# Design review of a minibinder against an RWD domain-containing protein

The target, an RWD domain-containing protein from Eubacteriales, or possibly one domain of it: MTFSVSVIKEKSADPNFRVRVSIYSSSFYVKNAEVDVLRLPPRVSIRYPQEIESRLSDTDRKKLDLEILNKVVEYIMQTAEKSELNVTAFLGRKN

The starting design, a 64-residue minibinder: MSEEEKEEIIEELKEEVKEVLEKKYGDALADFVIENIDEAKEQGVDPEDIIKFLSSILKKALSR

This is the structural model for those sequences.
């Protein structure tokens, strides 16, 4: 089973992320499903559409959860770097 | 590699990831990553997948 996961930047802002997920399995195929992720520190809530949730084993779901978490953390790191720059620029403008 | 060796690697990676994330991105992101990894361990996620995840995060956090 192969997962393809990416964060949809246009629909995502911490703590709410929209993630595009595709699943390639011998028994089923899901293309470009959208998954809602809410970062509730220290945890994350991942809401799968029924077409995914009803078809994944617990083991495969845990793997997908981790793949999603990886991409969300990567996106947060990239966004946090930009936010630090913006705060610094903002403070510089105000003297 | 034994399961005991994998567990030791995971704990070492967790400490490094926590320290780097706290310094560069703040306590909230570090706590978020560590707590979700602790939950993944309790739910029986394959230790090799945890190691790959933590190594990936650490590598990204140390490079700019």
């Amino acid at each position: 089973m192969t997962f393809s996961v990416s964060v949809i930047k246009e629909k995502s802002a911490d703590p709410n992320f929209r993630v595009r997920v595709s699943i390639y399995s011998s028994s089923f195929y899901v293309k470009n499903a959208e998954v809602d992720v809410l970062r509730l520190p220290p945890r994350v809530s991942i809401r799968y559409p029924q077409e995914i949730e009803s078809r994944l084993s617990d083991t495969d779901r845990k793997k997908l959860d981790l793949e999603i978490l990886n991409k969300v953390v990567e996106y947060i790191m990239q966004t946090a770097e930009k936010s630090e720059l913006n705060v610094t620029a903002f403070l510089g403008r105000k003297n | 590699m034994s399961e005991e060796e994998k567990e030791e690697i995971i704990e070492e990676l967790k400490e490094e990831v926590k320290e780097v994330l706290e310094k560069k991105y703040g306590d909230a992101l570090a706590d978020f990553v560590i707590e979700n990894i602790d939950e993944a361990k309790e739910q029986g996620v394959d230790p090799e997948d945890i190691i790959k995840f933590l190594s990936s995060i650490l590598k990204k956090a140390l490079s700019r």

The site comprised a helical face of the target, from K62 to E81, and a neighboring stretch of strand and loop, from R39 to V44. It offered hydrophobic side chains such as V44, L66, L69, V73, I76 and M77 among several charged ones. The binder met it mainly with helices 2 and 3, while helix 1 reached the end near target M77.

All structures and binding outcomes here were computed, and none was measured experimentally.

## The target helix and the neighboring strand

The first variant, L29Y with F53G, was predicted to bind far worse than the starting design. Binder L29 had rested against target I76, and binder F53 against L66, L69 and N70. No reliable pose emerged for the variant, so the cause was unclear, although glycine removes a large side chain and tends to destabilize helices.

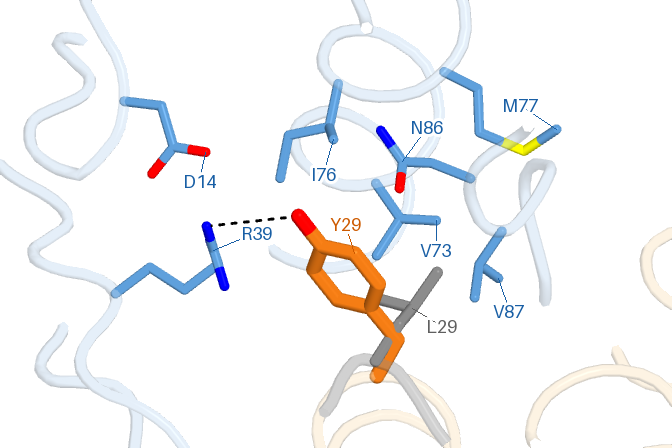
L29Y is shown near target R39, V73, I76 and M77, with the old side chain in gray, the new one in orange and target residues in blue. These views use one predicted model apiece and draw its polar contacts as dashes; a bond that most other predictions lack is treated as absent in the text.

The combination of E35L, E39N, F53N and I57V ranked about the same as the start and was not kept. Binder L35 only grazed target P42 and R43, N39 gave up the salt bridge to R43, and binder K60 lost its hydrogen bond to target N70. On helix 3, N53 still met target L66 and N70 but not L69, and V57 stayed on V73. An aromatic ring at position 53 was therefore dispensable in this setting.

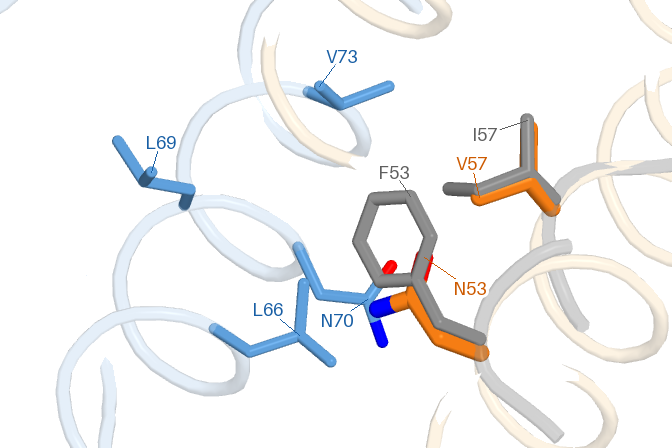
F53N and I57V are shown with target L66, L69, N70 and V73.

With V45L and A61V, computed binding went down. In the binder's loop, L45 kept target K62 and added L66. On helix 3, V61 settled against target M77, which alanine had hardly reached, and binder K60 joined it there. These added contacts did not explain the decline.

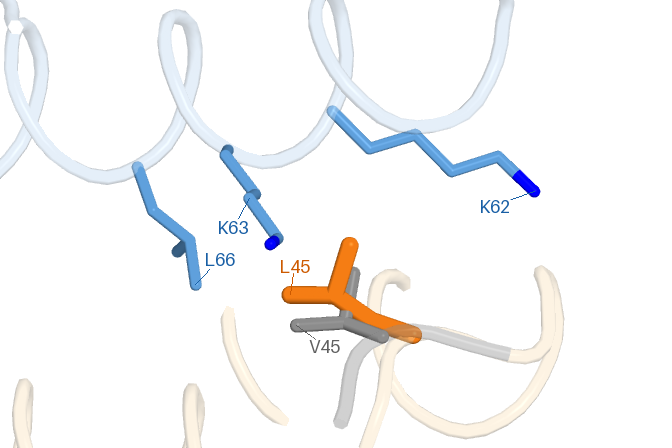
V45L is shown with target K62, K63 and L66.

F32W and A40F, both on helix 2, made the modelled interaction far stronger, and this variant became the running best. Binder W32 kept target R39, V44 and L69, exchanged V73 for R43, and hydrogen-bonded to the backbone of L40, which a phenylalanine side chain cannot do. Where alanine had made no lasting contact, binder F40 lay against target D65, L66 and L69. Binder N36 also reached target V44. Covering the two leucines with a ring plausibly helped, though this variant did not separate the mutations.

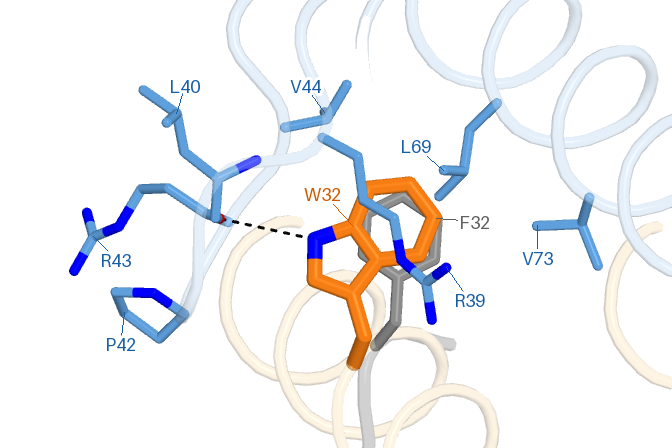
F32W is shown with target R39, L40, P42, R43, V44, L69 and V73.

## The hydrophobic middle around target L66 and L69

A variant carrying Y25W, F40I, F53N and A61G scored far below the running best. It had no dependable pose. Binder Y25 had contacted target M77, A80 and E81, A61 had brushed M77, and F40 and F53 had both covered L66 and L69. Since F53N had been tolerated earlier, the drop probably involved the other mutations or their combination.

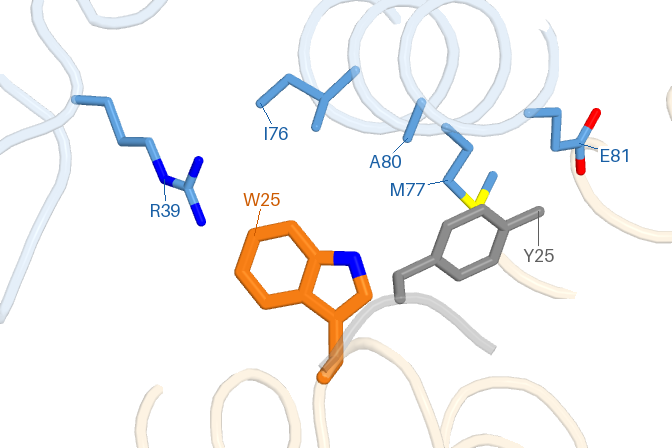
Y25W, with the variant laid onto the earlier design's pose, is shown near target I76, M77, A80 and E81.

W32M with V33W was predicted to bind far worse, and again the binder could not be placed with confidence. Methionine removed the ring that had bonded to the target's L40 backbone, while tryptophan replaced a small valine seated on target V73. Crowding at position 33 was a possible but unconfirmed cause.

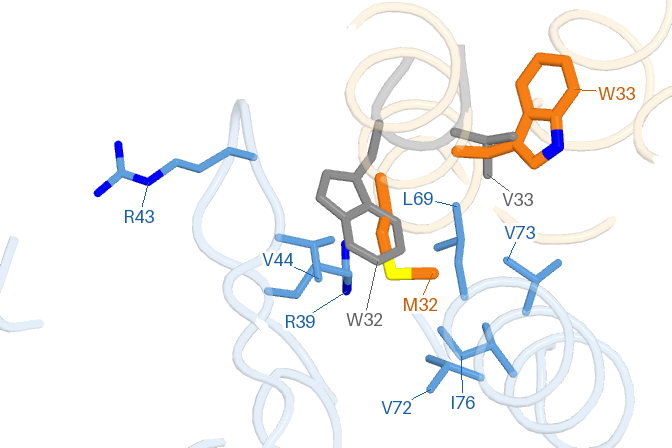
W32M and V33W are shown with target R39, V44, L69, V72, V73 and I76.

F40L and I50R sent computed binding sharply down. The leucine at binder position 40 only skimmed target L66 and L69, and R50 lost the faint contact that isoleucine had made with L66. Binder W32 gained target V73 but lost its backbone hydrogen bond. Leucine may have been too short for this patch, and a charge at position 50 may have been poorly accommodated.

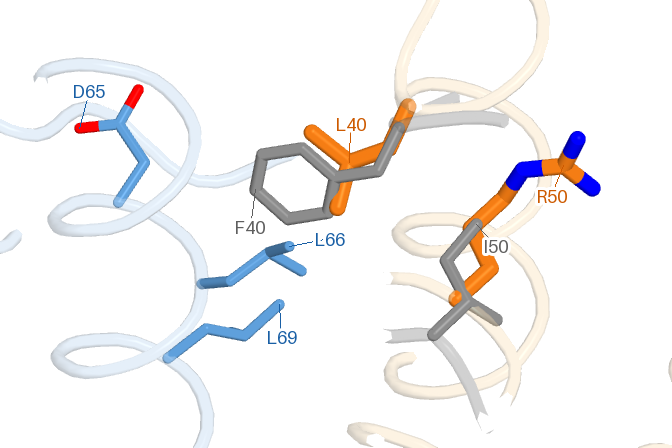
F40L and I50R are shown with target D65, L66 and L69.

## The two ends of the helical face

Y25F with R64H ranked better and became the running best. On helix 1, F25 stayed against target M77 and A80 but no longer touched or hydrogen-bonded to E81. At the binder's C-terminus, H64 leaned on E81, whereas arginine had found no stable partner. The tyrosine hydroxyl thus appeared unnecessary, although either mutation could have supplied the gain.

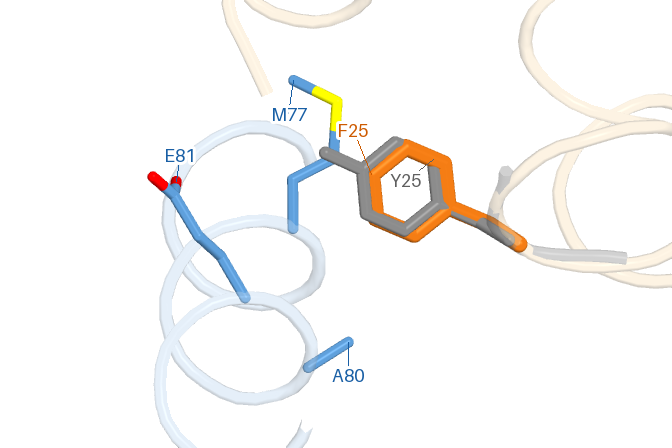
Y25F is shown with target M77, A80 and E81.

At the opposite end, V45K and D49S made the modelled interaction far weaker. Binder K45 kept its contact with target K62 and added a hydrogen bond to that residue's backbone. However, S49 lost the salt bridge to target K63, and binder W32 lost its bond to the L40 backbone. Adding a positive charge and removing a negative one beside two target lysines was probably unfavorable.

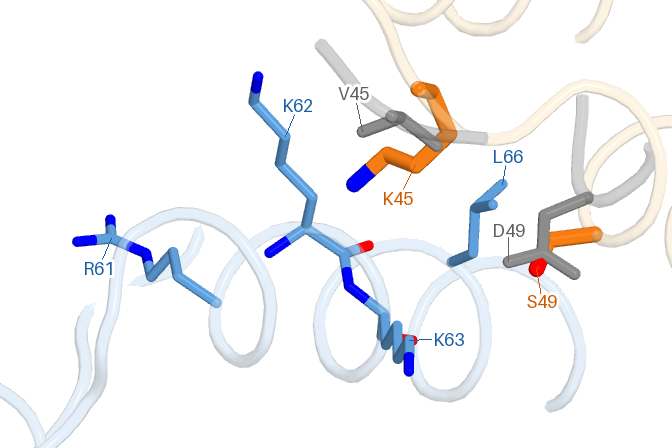
V45K and D49S are shown with target R61, K62, K63 and L66.

## Around target V44 and N70

The variant with N36Y and K60R scored far below the running best. Binder Y36 still touched target V44 and L69, but lost asparagine's contact with R43 and its hydrogen bond to the V44 backbone. Binder R60 kept only target M77, giving up the hydrogen bond to N70 and the salt bridge to E74. Binder W32 also gained target V72 while losing R43 and the L40 bond. The polar contacts seemed to depend on side-chain geometry, since preserving the charge at position 60 did not preserve its salt bridge.

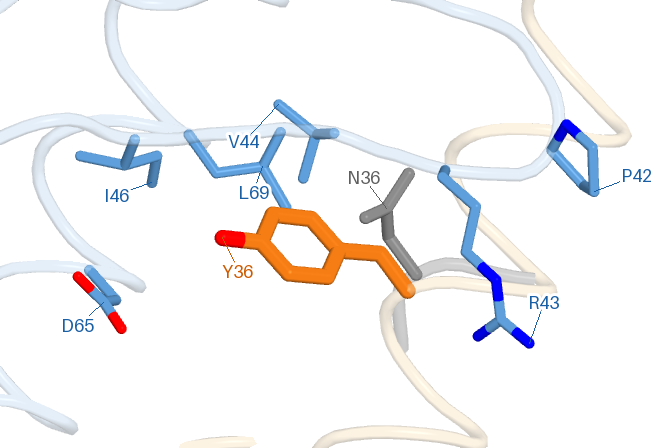
N36Y is shown with target P42, R43, V44 and L69.

I50F with F53M, both on helix 3, was predicted to bind far worse. Binder F50 made fuller contact with target L66, and M53 met the same L66, L69 and N70 as the ring it replaced. Contacts appeared elsewhere, including binder L21 with target M77, while the salt bridge from binder D49 to target K63 disappeared. The contacts did not readily account for so large a fall.

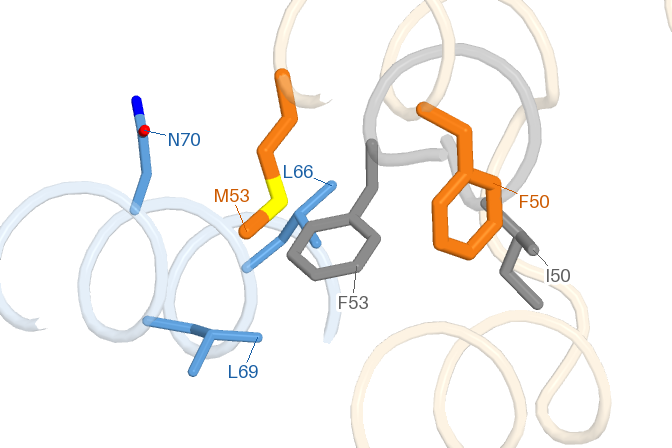
F53M and I50F are shown with target L66, L69 and N70.

## Binder helix 2 and the target arginines

With A28D, E35F, E39D and E42R, computed binding went up, and all four mutations were carried forward. Binder D28 formed a salt bridge with target R39, which alanine had scarcely approached. F35 spread across target P42 and R43, and the shorter D39 retained the salt bridge to R43. Binder R42 brought a like charge close to that arginine, so not every change was necessarily helpful.

Nearby, binder N36 gained a hydrogen bond to the target's P42 backbone but left L69, F40 reached target V44, and W32 left R43. The new charge pair and the ring laid over proline and arginine were both plausible sources of the gain.

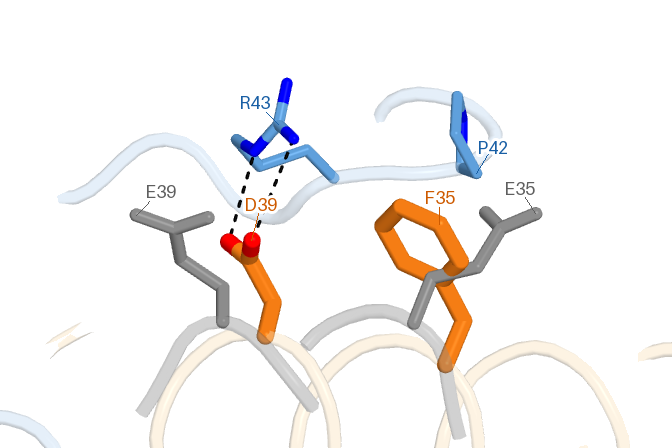
E35F and E39D are shown with target P42 and R43.

I37V and L58G left computed binding essentially unchanged and were not adopted. Binder V37 lost a marginal contact with target L66, and position 58 had no consistent target contact before or after. The contacts of binder F40 with target V44 and of binder H64 with target E81 also vanished, suggesting that neither was critical.

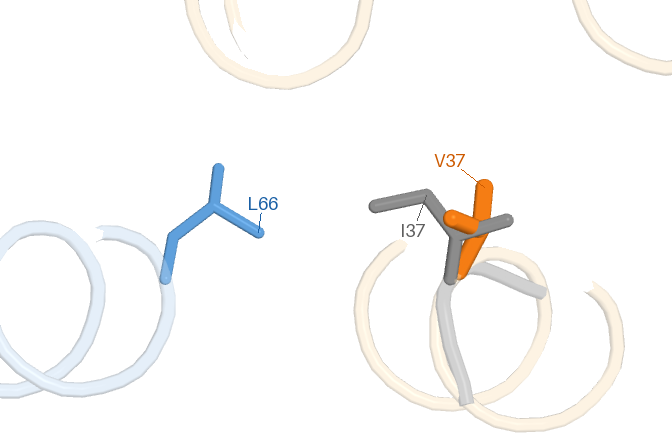
I37V is shown with target L66.

F25I with D39Y ranked far worse. Binder I25 kept target M77 but traded A80 for I76, while binder L29 moved from I76 to target R39. Binder Y39 lay against target R43 and hydrogen-bonded to it, but could not form a salt bridge. Binder D28 lost its bridge to R39 as well. Both target arginines were thus deprived of their acidic partners, a likely contributor to the drop.

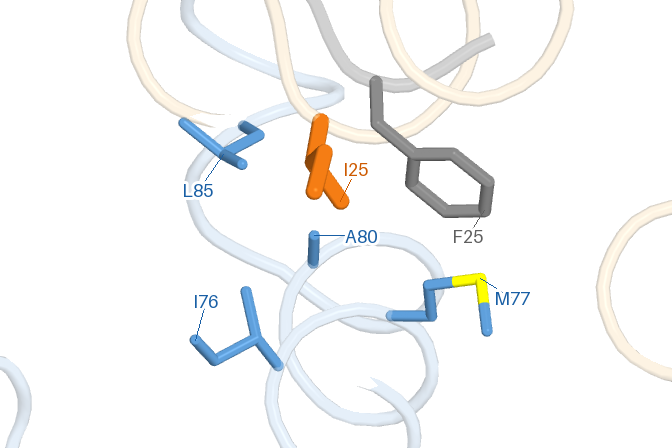
F25I is shown with target I76, M77, A80 and L85.

## The binder's aromatic side chains

F35D and F53I weakened the modelled interaction. Binder D35 kept target P42 but lost R43, forming no salt bridge despite its charge. I53 still met target L66, L69 and N70, while binder F40 slipped off V44 and N36 regained L69. Reduced coverage of R43 may have mattered, though a poorer fit at position 53 could not be excluded.

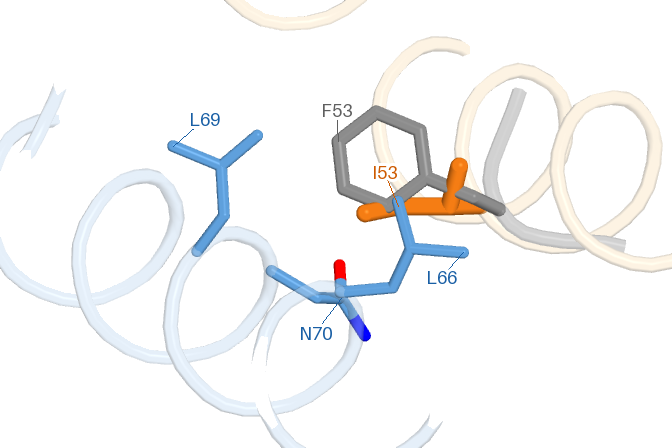
F53I is shown with target L66, L69 and N70.

W32F with H64Q scored about level with the running best, which was retained. Binder F32 kept target R39, V44 and L69 without tryptophan's hydrogen bonds to the L40 and P42 backbone, and Q64 contacted target M77 in place of E81. Those hydrogen bonds therefore looked dispensable, even though the one to L40 had been lost in several poorly ranked variants. By inference, A40F may have supplied much of the earlier gain it shared with F32W.

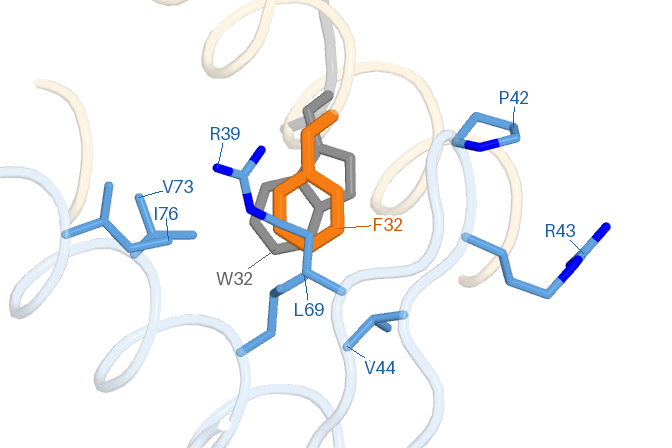
W32F is shown with target R39, P42, R43, V44 and L69.

F40L with A61T was predicted to bind worse. Phenylalanine at binder position 40 had spanned target V44, D65, L66 and L69, whereas leucine held only L66. Binder T61 made closer contact with target M77, and the salt bridge from binder D49 to target K63 was lost. As in the earlier F40L variant, thinner coverage of the hydrophobic patch was a reasonable explanation.

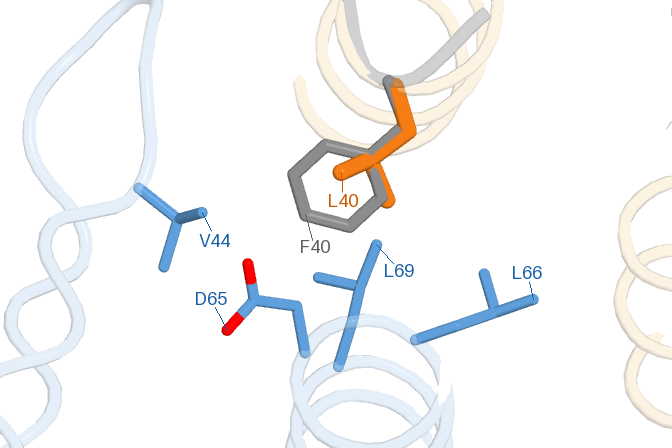
F40L is shown with target V44, D65, L66 and L69.

## The whole interface

The best design overall carried Y25F, A28D, F32W, E35F, E39D, A40F, E42R and R64H. It ranked far better than the start, and its interface was predicted with confidence.

Its sequence: MSEEEKEEIIEELKEEVKEVLEKKFGDDLADWVIFNIDDFKRQGVDPEDIIKFLSSILKKALSH

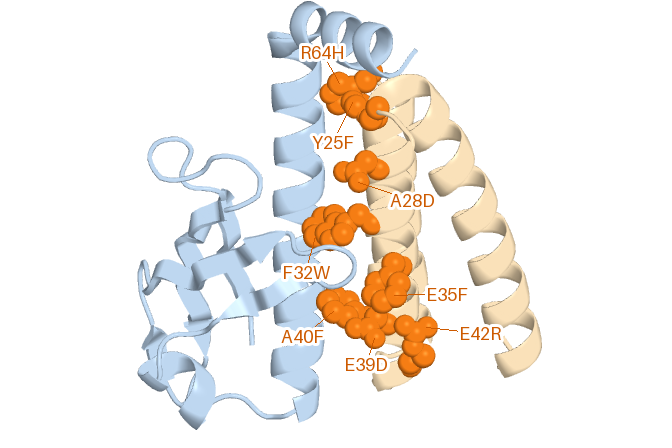
The final complex is shown with the target in pale blue, the binder in pale orange and the side chains that differ from the start as orange spheres.

Because mutations were always made in groups, the preferences at single positions remained inferences. In the middle of the site, the predictions favored broad hydrophobic coverage, especially phenylalanine at binder position 40 over target L66 and L69. Every variant that replaced it ranked lower. Position 32 accepted either tryptophan or phenylalanine, while binder L29, V33 and I57 covered target I76 and V73. Phenylalanine also suited position 25 against target M77 and A80, position 35 over P42 and R43, and position 53 on L66, L69 and N70, although asparagine was once tolerated there.

Around this center, the predictions favored acids at binder positions 28, 39 and 49, facing target R39, R43 and K63 respectively. They also favored keeping binder N36 against the target backbone and K60 beside target N70 and E74. They disfavored variants that made the binder more positive near target K62 and K63, or that put larger side chains at positions 33, 36, 45 or 50. Extra contact alone did not reliably improve computed binding, particularly when an existing salt bridge was lost along the way.